A single tryptophan lies among the leucines, alanines and arginines of a mostly helical site on the target, a DUF1320 domain-containing protein from Planctomycetota. Its designed partner is a 94-residue minibinder. Every structure here, and every effect on binding, is a computational call drawn from a modelled interface, not a measurement.

Target sequence: MSYATHADLEGRLGTAAYVQLTDDVGSGVADVDKASVALREAEGEVNSFLGRRYAVPVDAGGQEALAALLRAVTLDIAEYRLHARRLLVPDAVTRKREAALAWLRRVASGEAVLPAVRELPRNAAEGIGAGIIGPERIMSREELEGL

Starting binder: SPNYLEIPEELTKKEKKELVKYLSGLGNTVIVQAAFILEQAVKEGEARGELGDEPTPLPILQKKKFFTEEQLKEIEETVEEAVEIVKEIVKAQQ

Folding the sequences together gives this model.
């Protein structure tokens, strides 16, 4: 499951910037492979934070705002990564990445809770690497917890 | 220490749900975080039977110190403007 698609990324950037930021060889068309790498790396970074508390990739389960937040955070990071491949990253792009990371750190620390998303057992989150990680799919009742 | 954002408007259940939808579509991570907080408050109020056709205040939108003062001002301005739009949307549906 993907938090954002390359179509989402094109929509965020606009077509001209999408081409400029991916077309390393000057073909005049977007290089979807470069866009896909940026998205995959952004998703990996997002999951490195979420995975401290939750099974990843996170399934928003019909929660519109959570799905939109995961998408927005992923796109902010992917946009940053595409710009970082060029000489300058605009200040606005850097600030968007900083805001995205701030939210991700809150989730990783437990300051932000994802309601109705399955949390990892504490022991699994602390690095049980024996390959026996198969949490049951149980609907969370975290809707009663504060934000 | 918590930071609080209060909007003086009162909204019906329909208006609150439409507000969540509107804000979530804006693509600004800070605003969508506010929409996420609001969505949770709306779901909680629905579960307790506290929302309906009568207008009630918006819940406290931000209590954590991870928003800057500039971000809180941006959220406030955006939500106040969004409330105006949302009330018109819901009115047109009646």
């Amino acid at each position: 499951m993907s938090y954002a698609t390359h179509a989402d990324l094109e929509g965020r950037l606009g077509t001209a910037a999408y081409v400029q930021l991916t077309d390393d060889v000057g073909s005049g068309v977007a290089d979807v492979d470069k866009a896909s790498v940026a998205l995959r790396e952004a998703e990996g970074e997002v999951n490195s934070f979420l995975g401290r508390r939750y099974a990843v990739p996170v399934d928003a389960g019909g929660q519109e705002a959570l799905a939109a937040l995961l998408r927005a955070v992923t796109l902010d990071i992917a946009e940053y990564r595409l710009h970082a491949r060029r000489l300058l990253v605009p200040d606005a792009v850097t600030r968007k990445r900083e805001a995205a990371l701030a939210w991700l750190r809150r989730v990783a620390s437990g300051e932000a809770v994802l309601p109705a998303v399955r949390e990892l057992p504490r022991n699994a989150a602390e690095g049980i690497g024996a390959g026996i990680i198969g949490p049951e799919r149980i609907m969370s009742r975290e809707e009663l917890e504060g934000l | 220490s918590p930071n609080y954002l209060e909007i003086p408007e009162e909204l019906t259940k329909k208006e609150k749900k439409e507000l969540v939808k509107y804000l979530s579509g804006l693509g600004n991570t800070v605003i969508v975080q506010a929409a996420f907080i609001l969505e949770q408050a709306v779901k909680e109020g629905e579960a307790r039977g506290e929302l309906g056709d009568e207008p009630t205040p918006l819940p406290i939108l931000q209590k954590k110190k991870f928003f800057t003062e500039e971000q809180l001002k941006e959220i406030e301005e955006t939500v106040e403007e969004a409330v105006e739009i949302v009330k018109e949307i819901v009115k047109a549906q009646q």

The binder's second helix lies across target Ala65, Leu69 and Trp103, while its loops reach target Arg12 and Arg106. Each step makes substitutions in the binder and compares the result with the reference, the best design so far.

## Step 1: Position 58

Does the Leu58→Ile variant gain or lose affinity for the target? It is predicted to gain, and becomes the reference. Neither side chain at this loop position touches the target steadily, so the contacts do not explain the improvement.

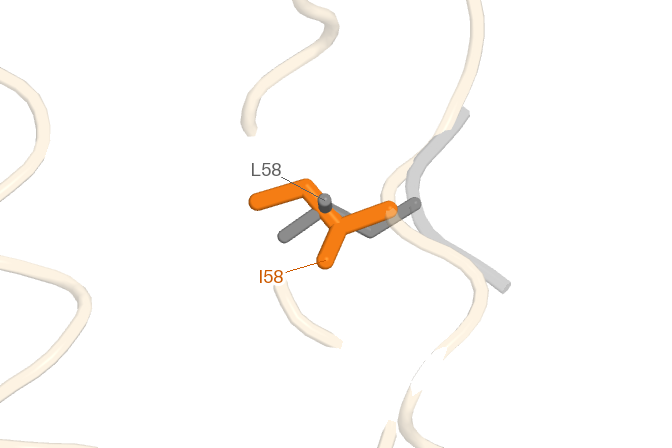
Leu58→Ile, with the old side chain gray and the new one orange; target residues, blue in these close-ups, are too distant to appear here. Here and below, any dashes link polar atoms that lie close in one sampled model; the text counts only contacts that most of the models share.

## Step 2: Positions 30 and 33

Would Val30→Trp with Gln33→Arg be worth keeping? No, predicted binding declines sharply, and the model cannot place the binder reliably. In the second helix, Val30 only grazes target Ala99, while Gln33 rests against target Leu69 and Trp103. Tryptophan may be too bulky, or arginine may be repelled by nearby target Arg106.

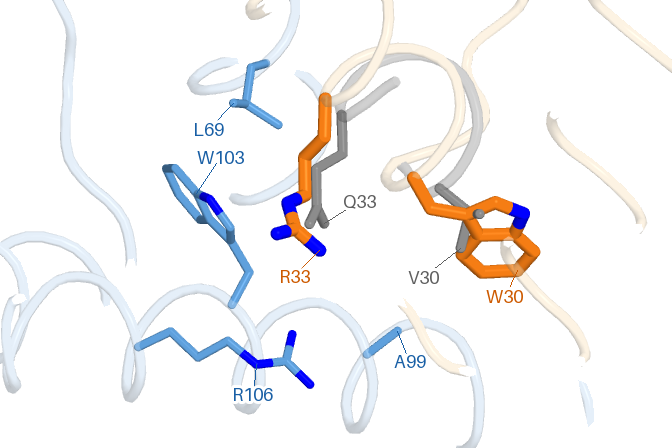
Gln33→Arg and Val30→Trp beside target Leu69, Ala99, Trp103 and Arg106.

## Step 3: Position 59

Would Pro59→Thr make a stronger or a weaker candidate? Much weaker, the model suggests. Neither loop residue holds a target contact. Elsewhere, binder Phe36 loses target Leu114, and binder Glu39 loses its packing with target Gln63 and its hydrogen bond to the Glu64 backbone. How the loop would cause this is unclear.

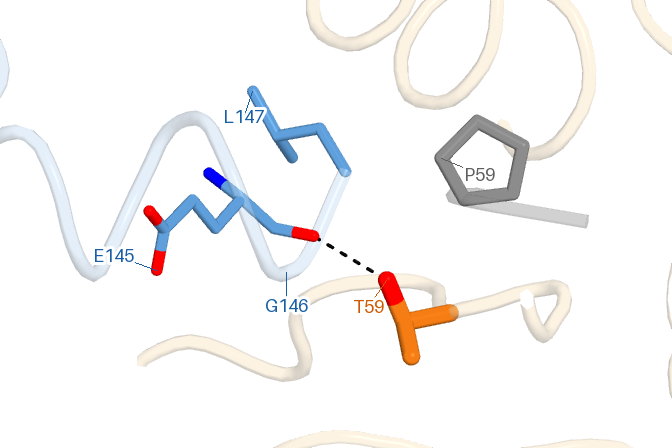
Pro59→Thr with target Glu145, Gly146 and Leu147.

## Step 4: Positions 21, 39, 40 and 66

Is combining Lys21→His, Glu39→Val, Gln40→Phe and Phe66→Trp deleterious, neutral or advantageous? It is predicted to be highly deleterious, leaving no dependable pose.

In the reference, first-helix Lys21 leans on target Glu64, and loop residue Phe66 on target Arg106 and Glu111. In the second helix, Glu39 hydrogen-bonds to the backbone of target Glu64 and Ala65, and Gln40 to target Gln63. Valine and phenylalanine side chains cannot make those bonds, a plausible cost, though no substitution is isolated.

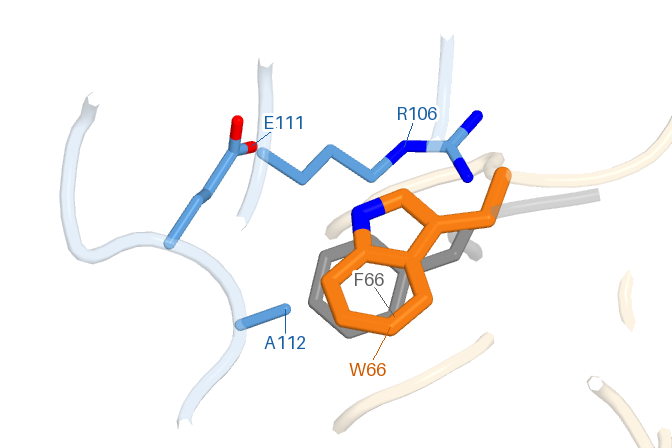
Phe66→Trp near target Arg106, Glu111 and Ala112.

## Step 5: Positions 29, 30, 36 and 43

Would a variant built with Thr29→Leu, Val30→Tyr, Phe36→Leu and Lys43→Tyr beat the reference? Probably not; it is predicted to fall far short, with its placement uncertain.

All four lie in the second helix. Thr29 hydrogen-bonds to target Asp76, Phe36 covers target Ala65, Leu66, Leu69, Leu114 and Pro115, and Val30 and Lys43 only brush the target. Losing the threonine hydroxyl or adding two large tyrosines could be responsible, but the effects cannot be separated.

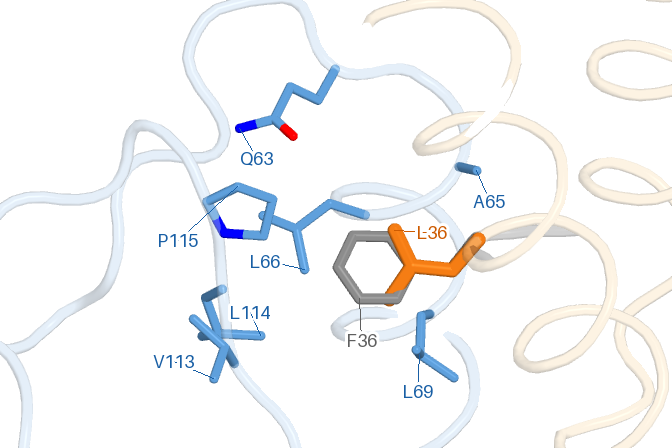
Phe36→Leu, overlaid on the earlier pose, among target Ala65, Leu66, Leu69, Leu114 and Pro115.

## Step 6: Positions 27 and 33

Does the variant with Gly27→Asp and Gln33→Glu gain or lose affinity? It gains in the prediction, and both substitutions carry forward.

Loop residue Gly27 offers target Arg12 only a backbone hydrogen bond, whereas Asp27 packs against it and forms a salt bridge. Glu33 keeps glutamine's contacts with target Leu69 and Trp103 and adds a salt bridge to Arg106. Binder Glu39 also gains a hydrogen bond to the target Leu66 backbone. Pairing acids with the two arginines probably helps, though each one's share is unknown.

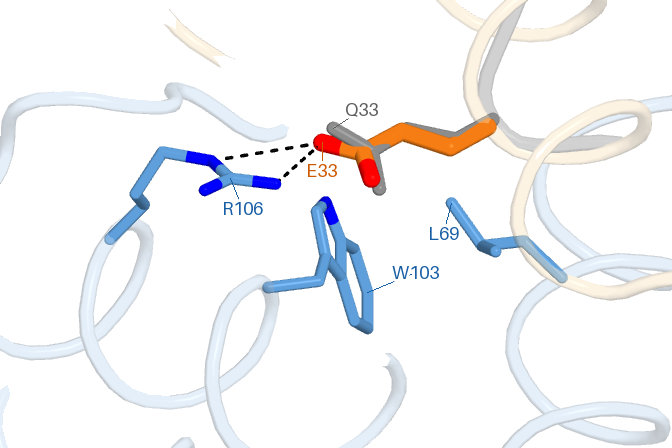
Gln33→Glu beside target Leu69, Trp103 and Arg106.

## Step 7: Positions 27 and 39

Would Asp27→Pro with Glu39→Ser be worth adopting? No, computed binding drops steeply and no convincing pose emerges. Proline has no charge to pair with target Arg12. Serine is probably too short to replace Glu39 at the backbone of target Glu64, Ala65 and Leu66. Either loss might suffice.

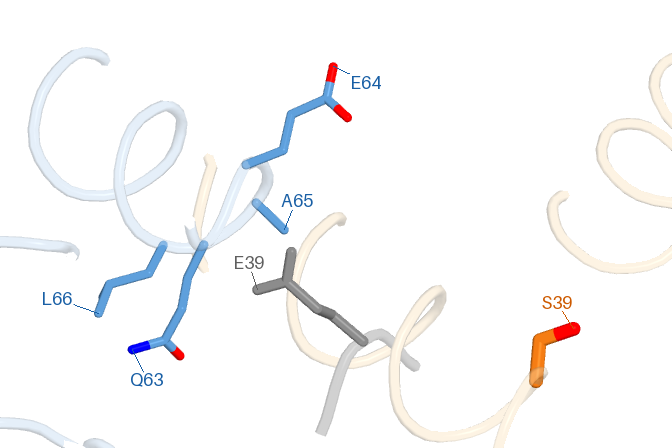
Glu39→Ser, overlaid on the earlier pose, near target Gln63, Glu64, Ala65 and Leu66.

## Step 8: Positions 27 and 66

Would Asp27→Tyr with Phe66→Gln make a stronger or a weaker candidate? Far weaker, by prediction, and its position on the target is unresolved. Tyrosine gives up the salt bridge to target Arg12, while glutamine replaces the ring lying against target Arg106. The lost charge is a reasonable suspect, but it is not tested alone.

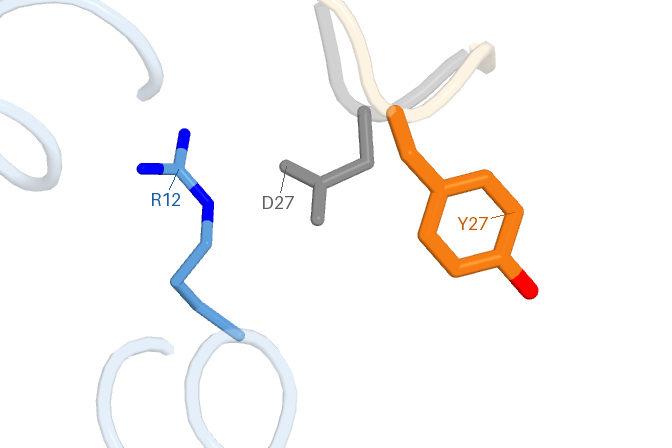
Asp27→Tyr, overlaid on the earlier pose, beside target Arg12.

## Step 9: Positions 33 and 66

Is Glu33→Asp with Phe66→Ser deleterious, neutral or advantageous? Strongly deleterious in the model, which finds no trustworthy fit. Both original residues engage target Arg106. Aspartate keeps the charge but is one carbon shorter, so it may be unable to reach that arginine while covering target Leu69 and Trp103. Serine also offers much less packing surface than phenylalanine.

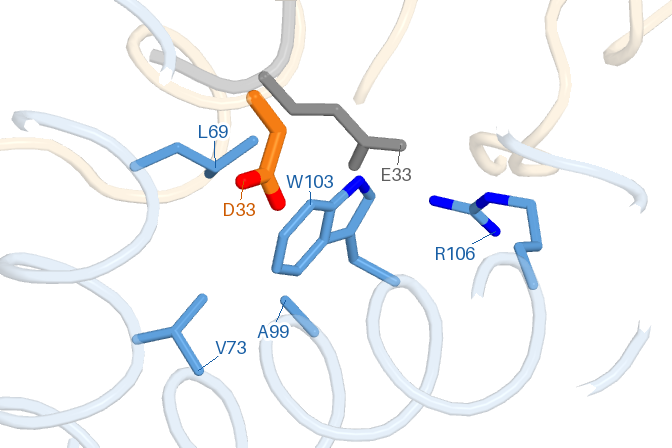
Glu33→Asp, overlaid on the earlier pose, near target Leu69, Trp103 and Arg106.

## Step 10: Position 59

Would Pro59→Thr, built into the present reference, beat it? Probably not; they are predicted to be about even, so proline stays. The position still makes no steady contact, and binder Glu39 loses just its hydrogen bond to the target Leu66 backbone. The contrast with step 3 suggests that a substitution's effect can depend on the surrounding sequence.

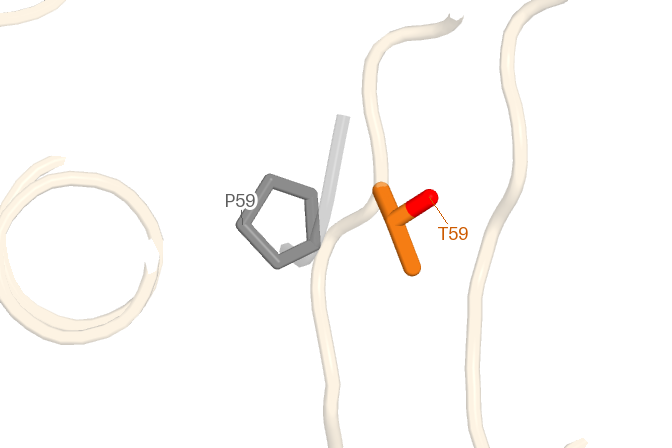
Pro59→Thr, with no target residue near enough to be shown.

## Step 11: Positions 3, 36 and 76

Does the variant with Asn3→Asp, Phe36→Leu and Glu76→Arg gain or lose affinity? It is expected to gain, and becomes the reference.

Leu36 keeps target Ala65, Leu66 and Pro115 but gives up Leu69 and Leu114. Binder Glu39 loses target Gln63 and its bonds to the Glu64 and Ala65 backbone. Binder positions 3, in a loop, and 76, in the third helix, have no steady contacts before or after. The contacts do not account for the gain, but this nonpolar patch evidently accepts leucine.

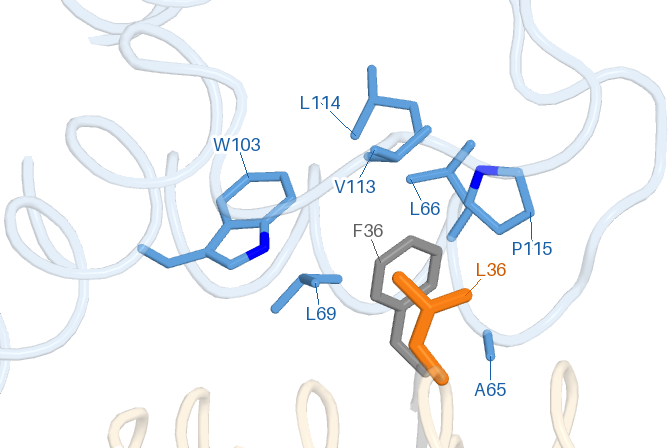
Phe36→Leu among target Ala65, Leu66, Leu69, Leu114 and Pro115.

## Step 12: Positions 24 and 27

Would Ser24→Gly with Asp27→Glu be worth keeping? No, modelled binding declines greatly. Ser24, in the first helix, sits against target Ala65, whereas glycine only skims Ala68. Glu27 preserves the salt bridge to target Arg12 but loses aspartate's packing there. The longer acid may fit less snugly, or glycine may loosen the helix.

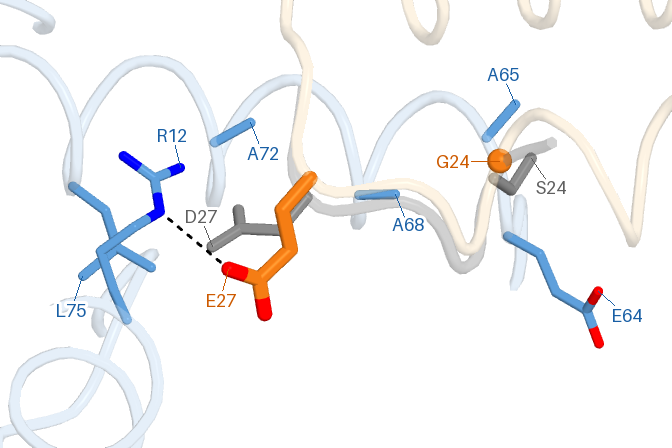
Asp27→Glu and Ser24→Gly near target Arg12, Ala65 and Ala68.

## Step 13: Position 32

Would Val32→Ala make a stronger or a weaker candidate? Neither; it is predicted to be equivalent, and the reference stands. In the second helix, valine touches target Ala68 and Leu69, alanine only Leu69. Binder Thr29 gains packing with target Val73, perhaps offsetting that loss.

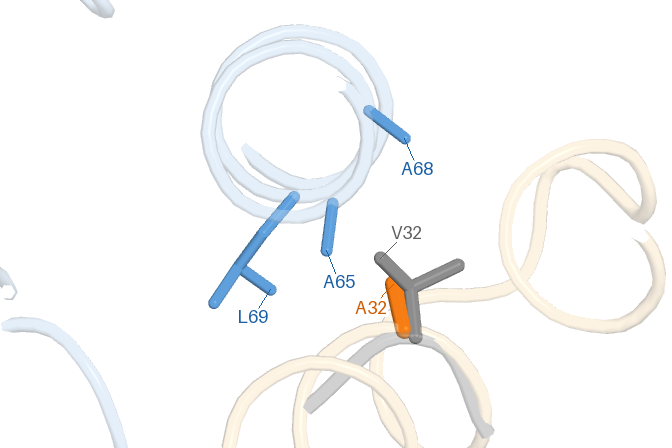
Val32→Ala facing target Ala65, Ala68 and Leu69.

## Step 14: Positions 21, 33, 36 and 66

Is combining Lys21→Val, Glu33→Lys, Leu36→Phe and Phe66→Asn deleterious, neutral or advantageous? The prediction is severely deleterious, with no credible pose.

Lys21 has only a glancing contact with target Glu64, and earlier references accommodate phenylalanine at position 36. Asparagine removes the ring touching target Arg106 and Glu111. The likeliest cause, though unproven, is Lys33, which replaces the acid paired with target Arg106 with a positive charge.

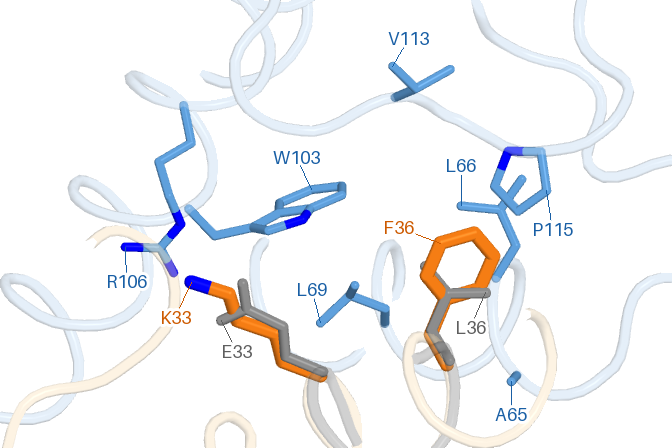
Leu36→Phe and Glu33→Lys, overlaid on the earlier pose, near target Leu66, Leu69, Trp103, Arg106 and Pro115.

## Step 15: Positions 32 and 61

Would a variant built with Val32→Ala and Leu61→Lys beat the reference? Most likely yes, the model says, and both are retained. Ala32 again keeps target Leu69 and releases Ala68. Since that substitution alone is neutral, the gain points to Lys61 or to the combination. Loop position 61 has no steady target contact in either form, so the mechanism is unclear.

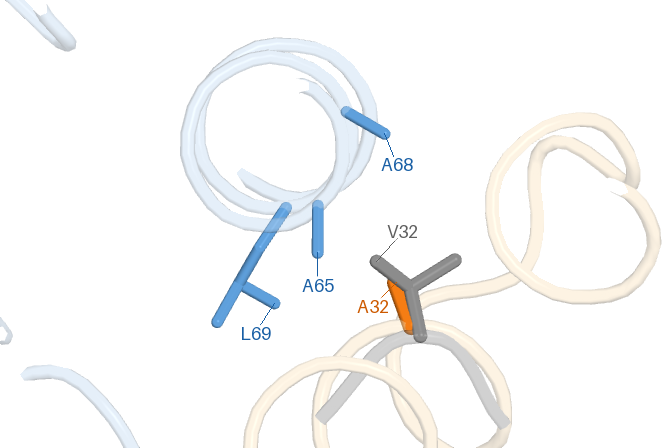
Val32→Ala beside target Ala65, Ala68 and Leu69.

## Step 16: Positions 10, 18, 62 and 66

Does the variant with Glu10→Asp, Glu18→Gln, Gln62→Met and Phe66→Asn gain or lose affinity? It is computed to gain, and all four carry forward.

Loop positions 10 and 62 and first-helix position 18 make no lasting target contact, old or new. Asn66 gives up target Glu111 but retains the packing and backbone hydrogen bond with Arg106. An aromatic ring is apparently unnecessary there, although the contacts do not reveal what produces the gain.

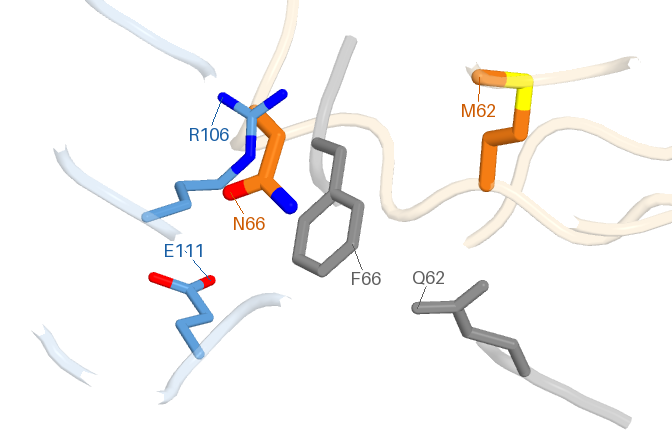
Phe66→Asn and Gln62→Met with target Arg106 and Glu111.

## Step 17: Positions 32, 43 and 66

Would Ala32→Leu, Lys43→Thr and Asn66→Lys together be worth adopting? No, predicted binding falls a long way.

Leu32 adds target Ala68 to its Leu69 contact, and Thr43 loses lysine's faint touch on target Gln63. Lys66 still packs against target Arg106 but trades the backbone hydrogen bond there for a bond to the target Glu111 backbone. Binder Lys21 also slips off target Glu64. Crowding at position 32 or charge repulsion at position 66 could be responsible.

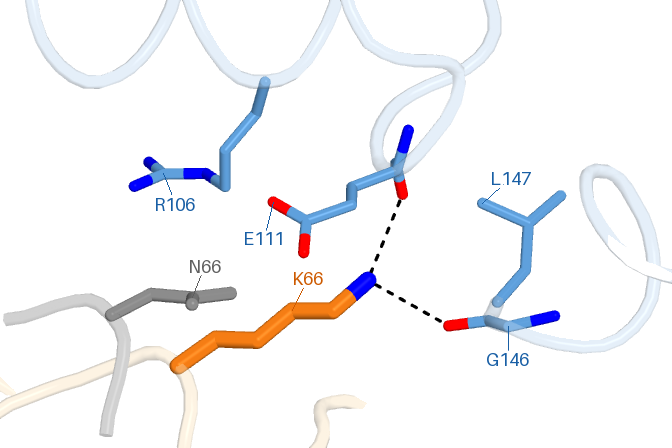
Asn66→Lys near target Arg106 and Glu111.

## The resulting design

The best design overall comes from step 16 and accumulates the substitutions of steps 1, 6, 11, 15 and 16. It is predicted to bind far better than the starting binder, with a confidently modelled interface.

Final binder: SPDYLEIPEDLTKKEKKQLVKYLSGLDNTVIAEAALILEQAVKEGEARGELGDEPTPIPIKMKKKNFTEEQLKEIRETVEEAVEIVKEIVKAQQ

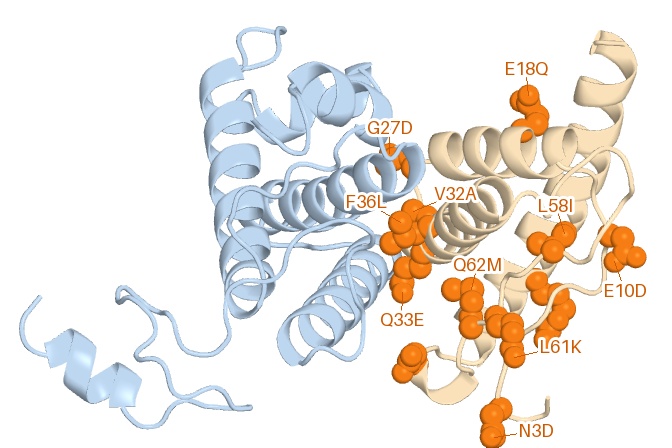
The final complex, with the target pale blue, the binder pale orange and side chains that differ from the start as orange spheres.

## What the target wants

The predictions favor acids facing the target's arginines: binder Asp27 at Arg12, and binder Glu33 at Arg106, where it also lies across Leu69 and Trp103. They favor modest nonpolar side chains in the middle of the second helix: alanine or valine at position 32 against target Leu69, and leucine or phenylalanine at position 36 against target Ala65, Leu66 and Pro115.

The best model also keeps binder Thr29 bonded to target Asp76, and binder Glu39 bonded to the backbone of target Glu64 and Ala65. Binder Lys21 and Ser24 rest on target Glu64, and binder Gln40 on target Pro115. Binder position 66, as asparagine or phenylalanine, packs against target Arg106 and hydrogen-bonds to it through the backbone.

The predictions disfavor variants with positive charge at binder positions 33 or 66, a lost or resized acid at 27 or 33, a large aromatic at 30, glycine at 24, or replacements for Thr29 or Glu39. Each of these comes bundled with other substitutions, so they are cautions rather than isolated effects.